Researcher: The target is the ribonuclease P protein component from unclassified Elusimicrobiota.

Target sequence: MTKTSGFGADARLKDRKDFRLVFETGRKAIGRWLILWCREGPAGAQPRLGLSVSAKVGGAVRRNRLKRLLREAFRLHRSDLASGLEMVSYPRPGVPWITLREAESDLLDLLRQAGRLKA

Starting minibinder: QPLTEKEEILMASVKAFLILKVNLEGGGDDEQDELAAIADEVFSSPSPNEVISEHEKKGKLDSDKADFMRKQVAKIQ

The predicted pose of the binder on its target:
Amino acid sequence: MTKTSGFGADARLKDRKDFRLVFETGRKAIGRWLILWCREGPAGAQPRLGLSVSAKVGGAVRRNRLKRLLREAFRLHRSDLASGLEMVSYPRPGVPWITLREAESDLLDLLRQAGRLKA
Amino acid sequence: QPLTEKEEILMASVKAFLILKVNLEGGGDDEQDELAAIADEVFSSPSPNEVISEHEKKGKLDSDKADFMRKQVAKIQ
Repeated sequence: MTKTSGFGADARLKDRKDFRLVFETGRKAIGRWLILWCREGPAGAQPRLGLSVSAKVGGAVRRNRLKRLLREAFRLHRSDLASGLEMVSYPRPGVPWITLREAESDLLDLLRQAGRLKA
Repeated sequence: QPLTEKEEILMASVKAFLILKVNLEGGGDDEQDELAAIADEVFSSPSPNEVISEHEKKGKLDSDKADFMRKQVAKIQ
């Protein structure tokens, strides 16, 4: 594989474009109530959040509430996240969160575990 | 029938892959929600590959998304 001369950038671009390796190689953090996947997005970009809330957590009202809790927790800590971070948050079936503090605590624990917090 | 922990994690990985890929393609929340619902349907079905193929025919899943889903479903046995 030619590295940085001629054709070498191929291998690095191929590895970056093989999005599946992120999910197959375990770039995820698994908590009791939340699973989090992270990747590096464009340098200098603001961190972005994707939300995946399964129908198995409850009906539309419950799912929309969980989305709001996670969006708010993300918003409160966005400036503490690594530059360019892209992440997906998945609250697990049975998640008991009622308050923002509960969702925030689980989110921060996983971000810390994944090494994505600046502090 | 509740999913096993292995099945839950595989389904969650499918949802995360789909959402991140939609983000790279410039898609919005509605497309993300739609794809997440397709993943729920697939993992709840006794015939998951048929569900994947039907959505592929309808244009709701491109071949890359469908192929990734099939690979994760195959890990269930």

Modeller: All structures and binding outcomes discussed here are computed, not measured.

Researcher: The first mutant pairs Ile9→Val with Ala12→Tyr in binder helix 1. Ile9 rests on the target's Lys28 and Ile30, and Ala12 on its Trp37 and Tyr90. What happens?

Modeller: Predicted binding is unchanged, so the starting design remains the baseline. Val9 loses the target's Ile30 while Tyr12 adds its Ile35. These effects may cancel, or both may be minor.

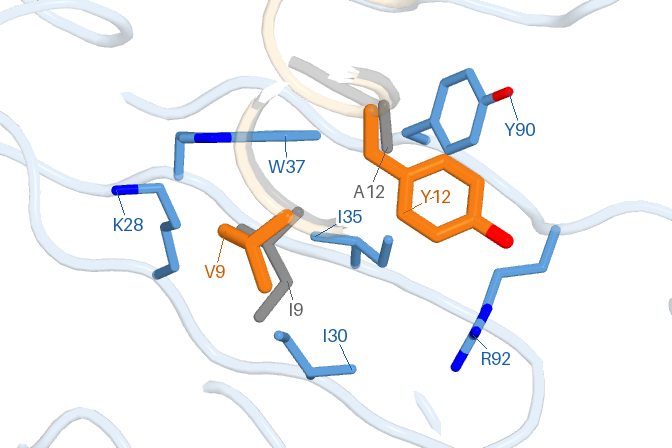
Ile9→Val and Ala12→Tyr, with old side chains gray, new ones orange, and target residues including Ile30, Trp37 and Tyr90 blue. Dashes in these pictures mark polar contacts in a single prediction; the discussion ignores those that don't recur across predictions.

Researcher: What about Asn23→Gln, further along helix 1? The asparagine has no lasting contact with the target.

Modeller: Predicted binding is greatly improved, and this becomes the baseline. Gln23 reaches the target's Lys14, and binder Leu20 gains contact with target Gly50. The extra methylene probably lets the amide span a gap.

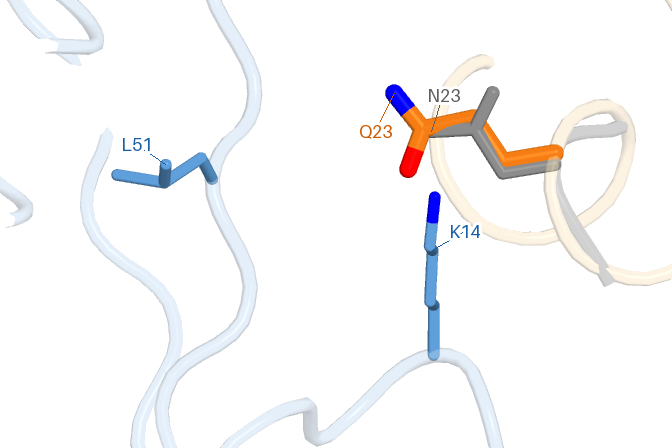
Asn23→Gln beside target Lys14 and Leu51.

Researcher: And Ala16→Met with Leu24→Lys? In helix 1, Ala16 faces the target's Phe23, Trp37 and Tyr90, and Leu24 its Asp15 and Phe19.

Modeller: The pair is far inferior by the score and is dropped. No reliable bound arrangement emerges. Methionine may overfill the space among those rings, but the lysine could also be responsible.

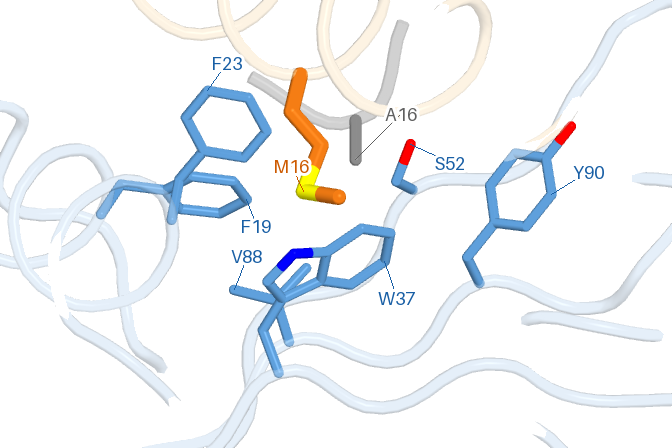
Ala16→Met among target Phe23, Trp37 and Tyr90.

Researcher: How does Ala12→Met fare alone? In the baseline, Ala12 touches the target's Tyr90.

Modeller: It is computed to be strongly unfavorable, so alanine stays. Met12 keeps Tyr90 and adds target Ile35, while binder Lys21 loses target Phe19. Bulk alone is a poor explanation, since tyrosine is tolerated alongside Val9, and the contacts leave the size of the loss unexplained.

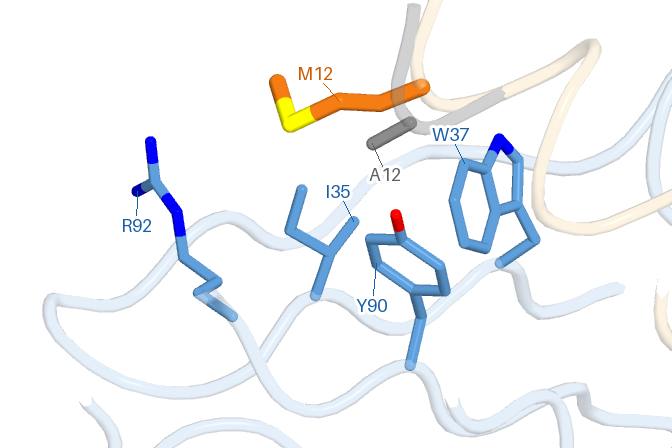
Ala12→Met near target Ile35, Trp37 and Tyr90.

Researcher: Phe17, in helix 1, lies against the target's Phe19, Arg20 and Phe23. What does Phe17→Leu do?

Modeller: Predicted binding is sharply reduced, and Phe17 is retained. The mutant cannot be placed on the target with confidence. Leucine is hydrophobic too, so this patch probably needs the broad, flat face of a ring.

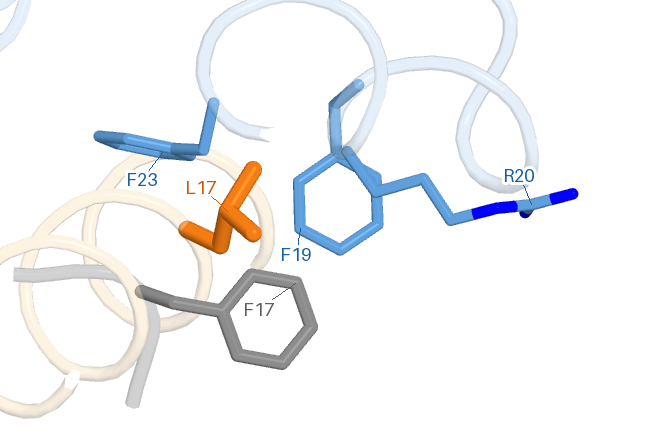
Phe17→Leu with target Phe19, Arg20 and Phe23.

Researcher: Take Leu24→Ala with Ala36→Glu. Leu24 touches the target's Asp15 and Phe19, while Ala36, in helix 2, has no regular partner.

Modeller: This mutant is superior by the score, and both replacements join Gln23 in the baseline. Ala24 loses contact, while Glu36 hydrogen-bonds to target Ser52. The binder shifts, gaining a salt bridge to the target's Arg92 and losing bridges to its Lys56 and Arg20. The new hydrogen bond may help, but neither replacement can be credited alone.

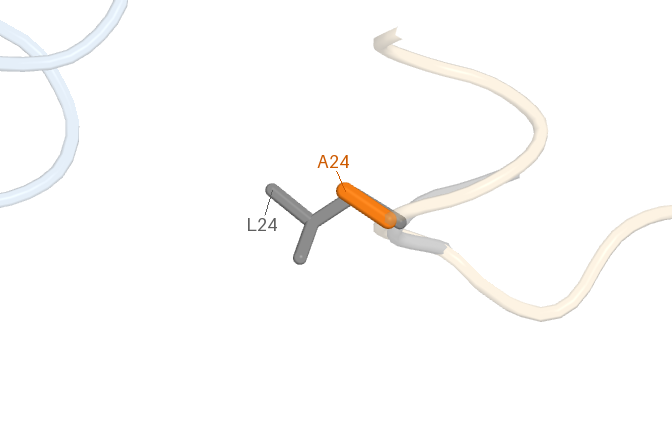
Leu24→Ala, with no target residue near enough to draw.

Researcher: What about Ala16→Leu plus Leu20→Ile in helix 1? Ala16 meets the target's Phe23, Trp37 and Val88, and Leu20 its Phe19, Phe23, Arg39 and Val88.

Modeller: Together they are computed to be highly unfavorable, and neither is kept. There is no trustworthy model of the complex. As with methionine, crowding at position 16 is plausible, though again a second replacement clouds the cause.

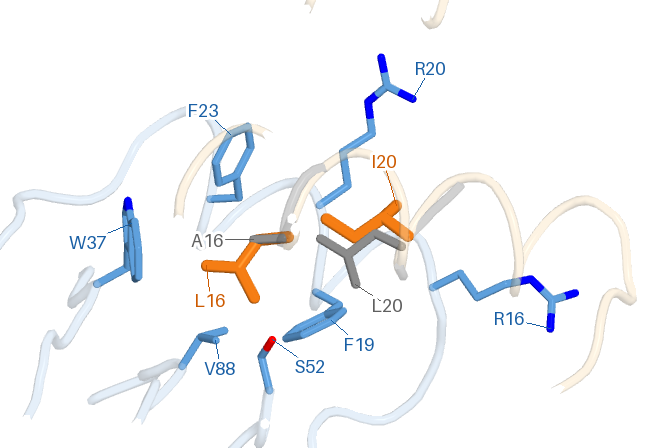
Ala16→Leu and Leu20→Ile facing target Phe19, Phe23, Trp37 and Val88.

Researcher: And Ala12→Ile with Lys21→Val, also in helix 1? Ala12 contacts the target's Trp37 and Tyr90, and Lys21 its Phe19.

Modeller: The mutant is level by the score, so the baseline stands. Both positions keep their partners, with Ile12 adding target Ile35 and Val21 adding target Arg16. The binder also moves and loses its salt bridges to target Arg92, perhaps offsetting the added packing.

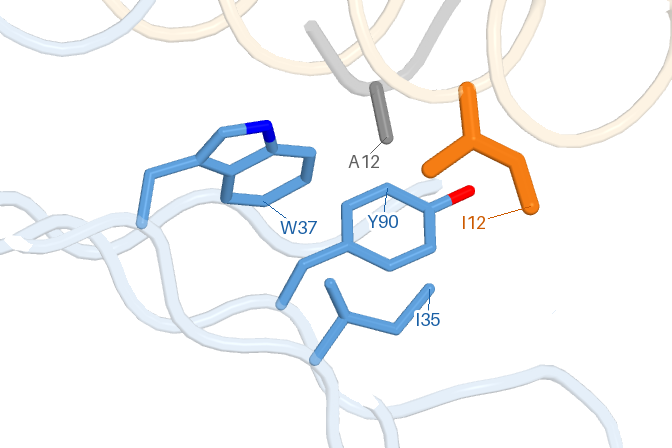
Ala12→Ile beside target Ile35, Trp37 and Tyr90.

Researcher: Leu20 sits against the target's Phe19, Phe23, Arg39 and Val88. How does Leu20→Met compare?

Modeller: It leaves predicted binding unchanged, and leucine stays. Met20 holds those contacts and extends to the target's Trp37 and Met87. A flexible hydrophobic chain seems to serve equally well, with no evident benefit from touching more residues.

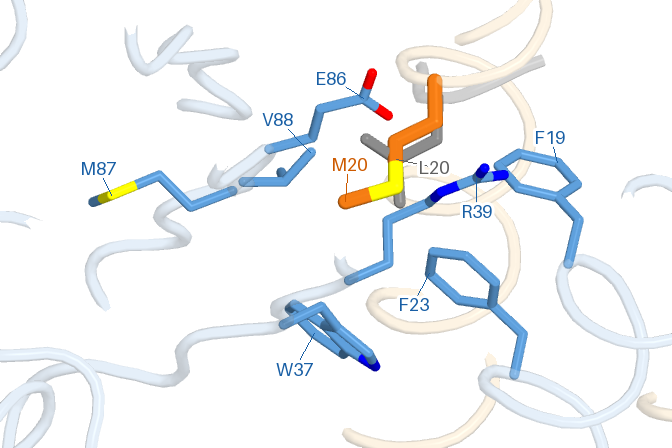
Leu20→Met among target Phe19, Phe23, Trp37, Met87 and Val88.

Researcher: In helix 4, Phe68 touches the target's Phe23 and Glu24. What follows from Phe68→Met?

Modeller: Predicted binding is reduced, so Phe68 remains. Met68 keeps only target Phe23, and the binder's Ala16 and Leu20 both lose contact with that residue. The ring at 68 may help hold this hydrophobic cluster together.

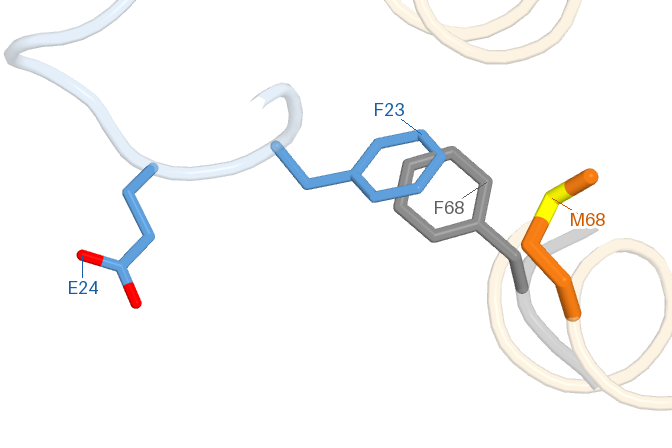
Phe68→Met next to target Phe23 and Glu24.

Researcher: What about Glu36→Tyr? The glutamate rests against target Ser52 and hydrogen-bonds to it.

Modeller: By the score it is far inferior, and glutamate is kept. Tyr36 still bonds to Ser52 and adds a hydrogen bond to the target's Val53 backbone, with packing against Val53 and Ser54. However, the binder's Ala16 and Ile19 lose target Val88, suggesting that the ring fits at the expense of helix 1.

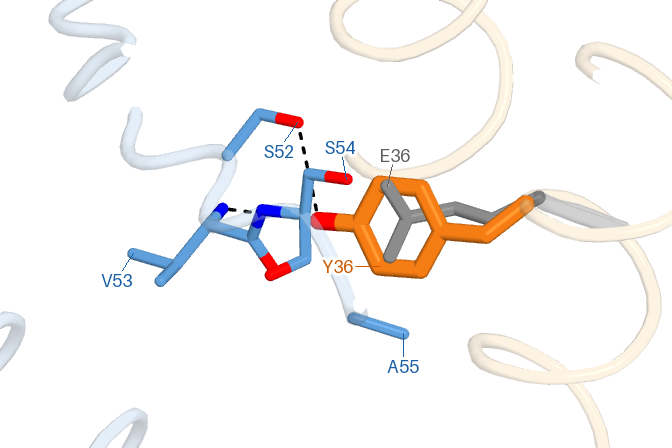
Glu36→Tyr alongside target Ser52, Val53 and Ser54.

Researcher: Asp33, also in helix 2, makes no consistent target contact. How does Asp33→Lys fare?

Modeller: The replacement is computed to be favorable and enters the baseline. Lys33 leans on target Ala55, despite the nearby positive charge of target Arg63. The binder shifts, its Ala16 gaining a backbone hydrogen bond to target Ser52 and contact with Tyr90, while the bridges to target Arg92 disappear. The gain may come from this reseating, since local charge does not explain it.

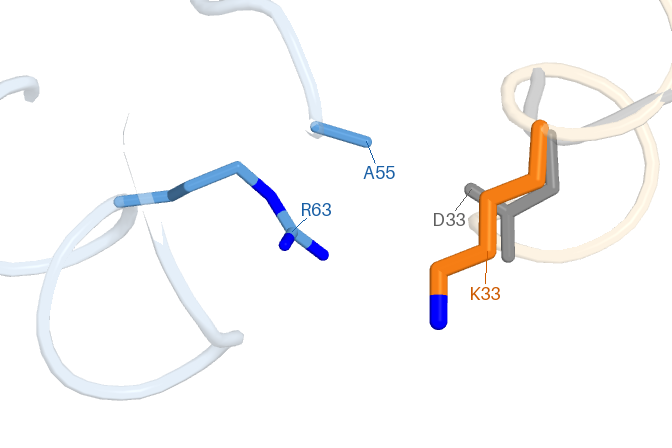
Asp33→Lys near target Ala55 and Arg63.

Researcher: And Leu20→Tyr? Leu20 now contacts the target's Phe19, Phe23, Gly50 and Val88.

Modeller: That mutant is inferior by the score and is set aside. Tyr20 keeps Phe19 and hydrogen-bonds to the backbone of target Lys14 and Asp15, but leaves Phe23, Gly50 and Val88. The binder's Phe17 and Lys21 also lose target Phe19. The polar bonds apparently fail to repay the lost packing.

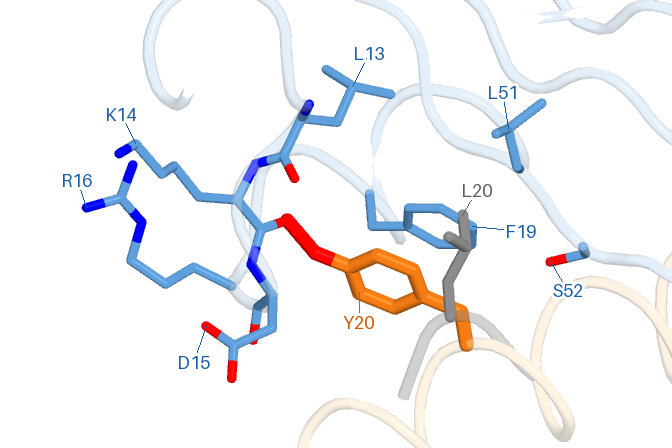
Leu20→Tyr with target Lys14, Asp15 and Phe19.

Researcher: In this baseline, Ala24 touches target Phe19. What does Ala24→Trp do?

Modeller: It is computed to be neutral, so alanine stays. Trp24 lies against the target's Asp15, Lys17 and Phe19. This position probably sits at the rim, where a large side chain has room but adds little.

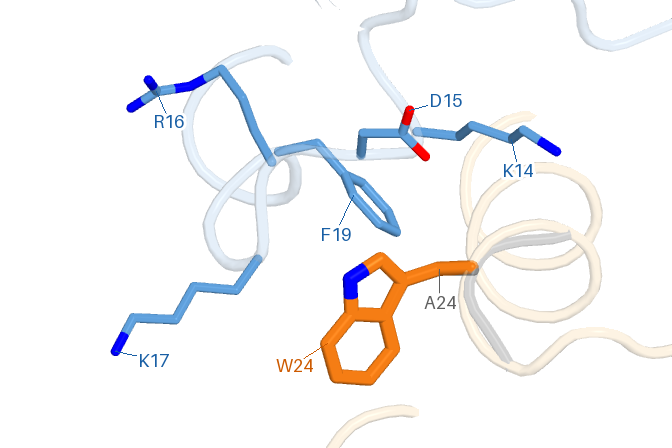
Ala24→Trp beside target Asp15, Lys17 and Phe19.

Researcher: Consider Glu25→Asn with Asp67→Glu. Glu25, in helix 1, has no stable target partner, and Asp67, in helix 4, forms a salt bridge with target Arg20.

Modeller: Predicted binding is unchanged, and neither is carried forward. Asn25 remains out of contact, while Glu67 preserves the bridge. Either acid appears able to reach the flexible arginine.

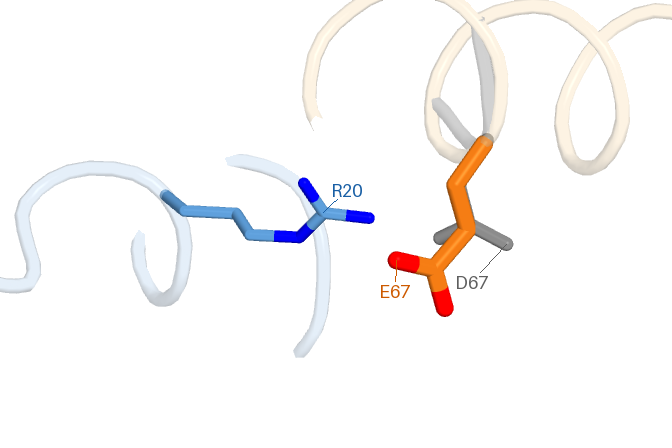
Asp67→Glu opposite target Arg20.

Researcher: What about Phe17→Tyr, where the ring meets the target's Phe19, Arg20 and Phe23?

Modeller: The two are comparable by the score, and the baseline keeps phenylalanine. Tyr17 has the same partners. Set against the leucine result, this suggests that the aromatic ring matters and the hydroxyl is simply tolerated.

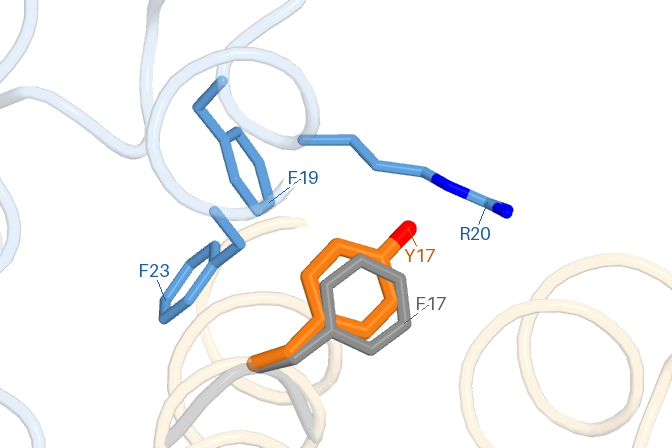
Phe17→Tyr against target Phe19, Arg20 and Phe23.

Researcher: Which design ranks best overall?

Modeller: The one carrying Asn23→Gln, Leu24→Ala, Asp33→Lys and Ala36→Glu. Its predicted binding is greatly improved over the start, and its interface is modelled with confidence.

Final sequence: QPLTEKEEILMASVKAFLILKVQAEGGGDDEQKELEAIADEVFSSPSPNEVISEHEKKGKLDSDKADFMRKQVAKIQ

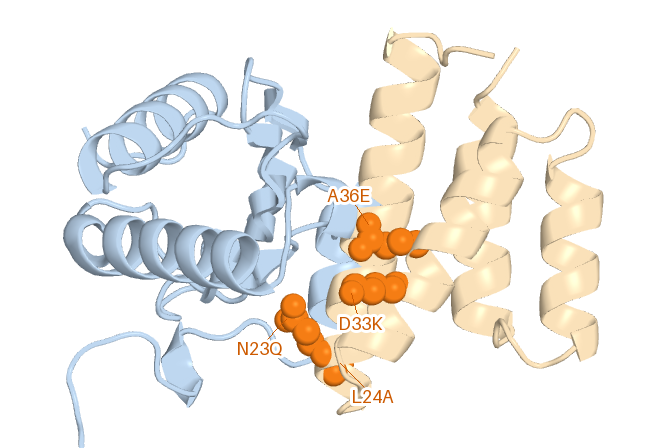
The final complex, with the target pale blue, the binder pale orange and side chains that differ from the start as orange spheres.

Researcher: So what does this target want from a binder?

Modeller: The predictions favor a closely fitted hydrophobic core against the target's Phe19, Phe23, Trp37, Val88 and Tyr90. On the binder, that means an aromatic ring at 17, leucine or methionine at 20, and phenylalanine over methionine at 68. Position 16 probably needs to stay small, although that rests on paired replacements.

Around the core, they favor glutamine at 23, lysine at 33 and glutamate over tyrosine at 36, which in the final model line the target stretch from Leu51 to Ala55. Binder acids at 64 and 67 pair with target Arg20, with either acid accepted at 67, and position 24 takes alanine or tryptophan alike.

They disfavor methionine at 12, leucine at 17 and tyrosine at 20 or 36. New contacts appear to be worth little when they disturb the packing of helix 1.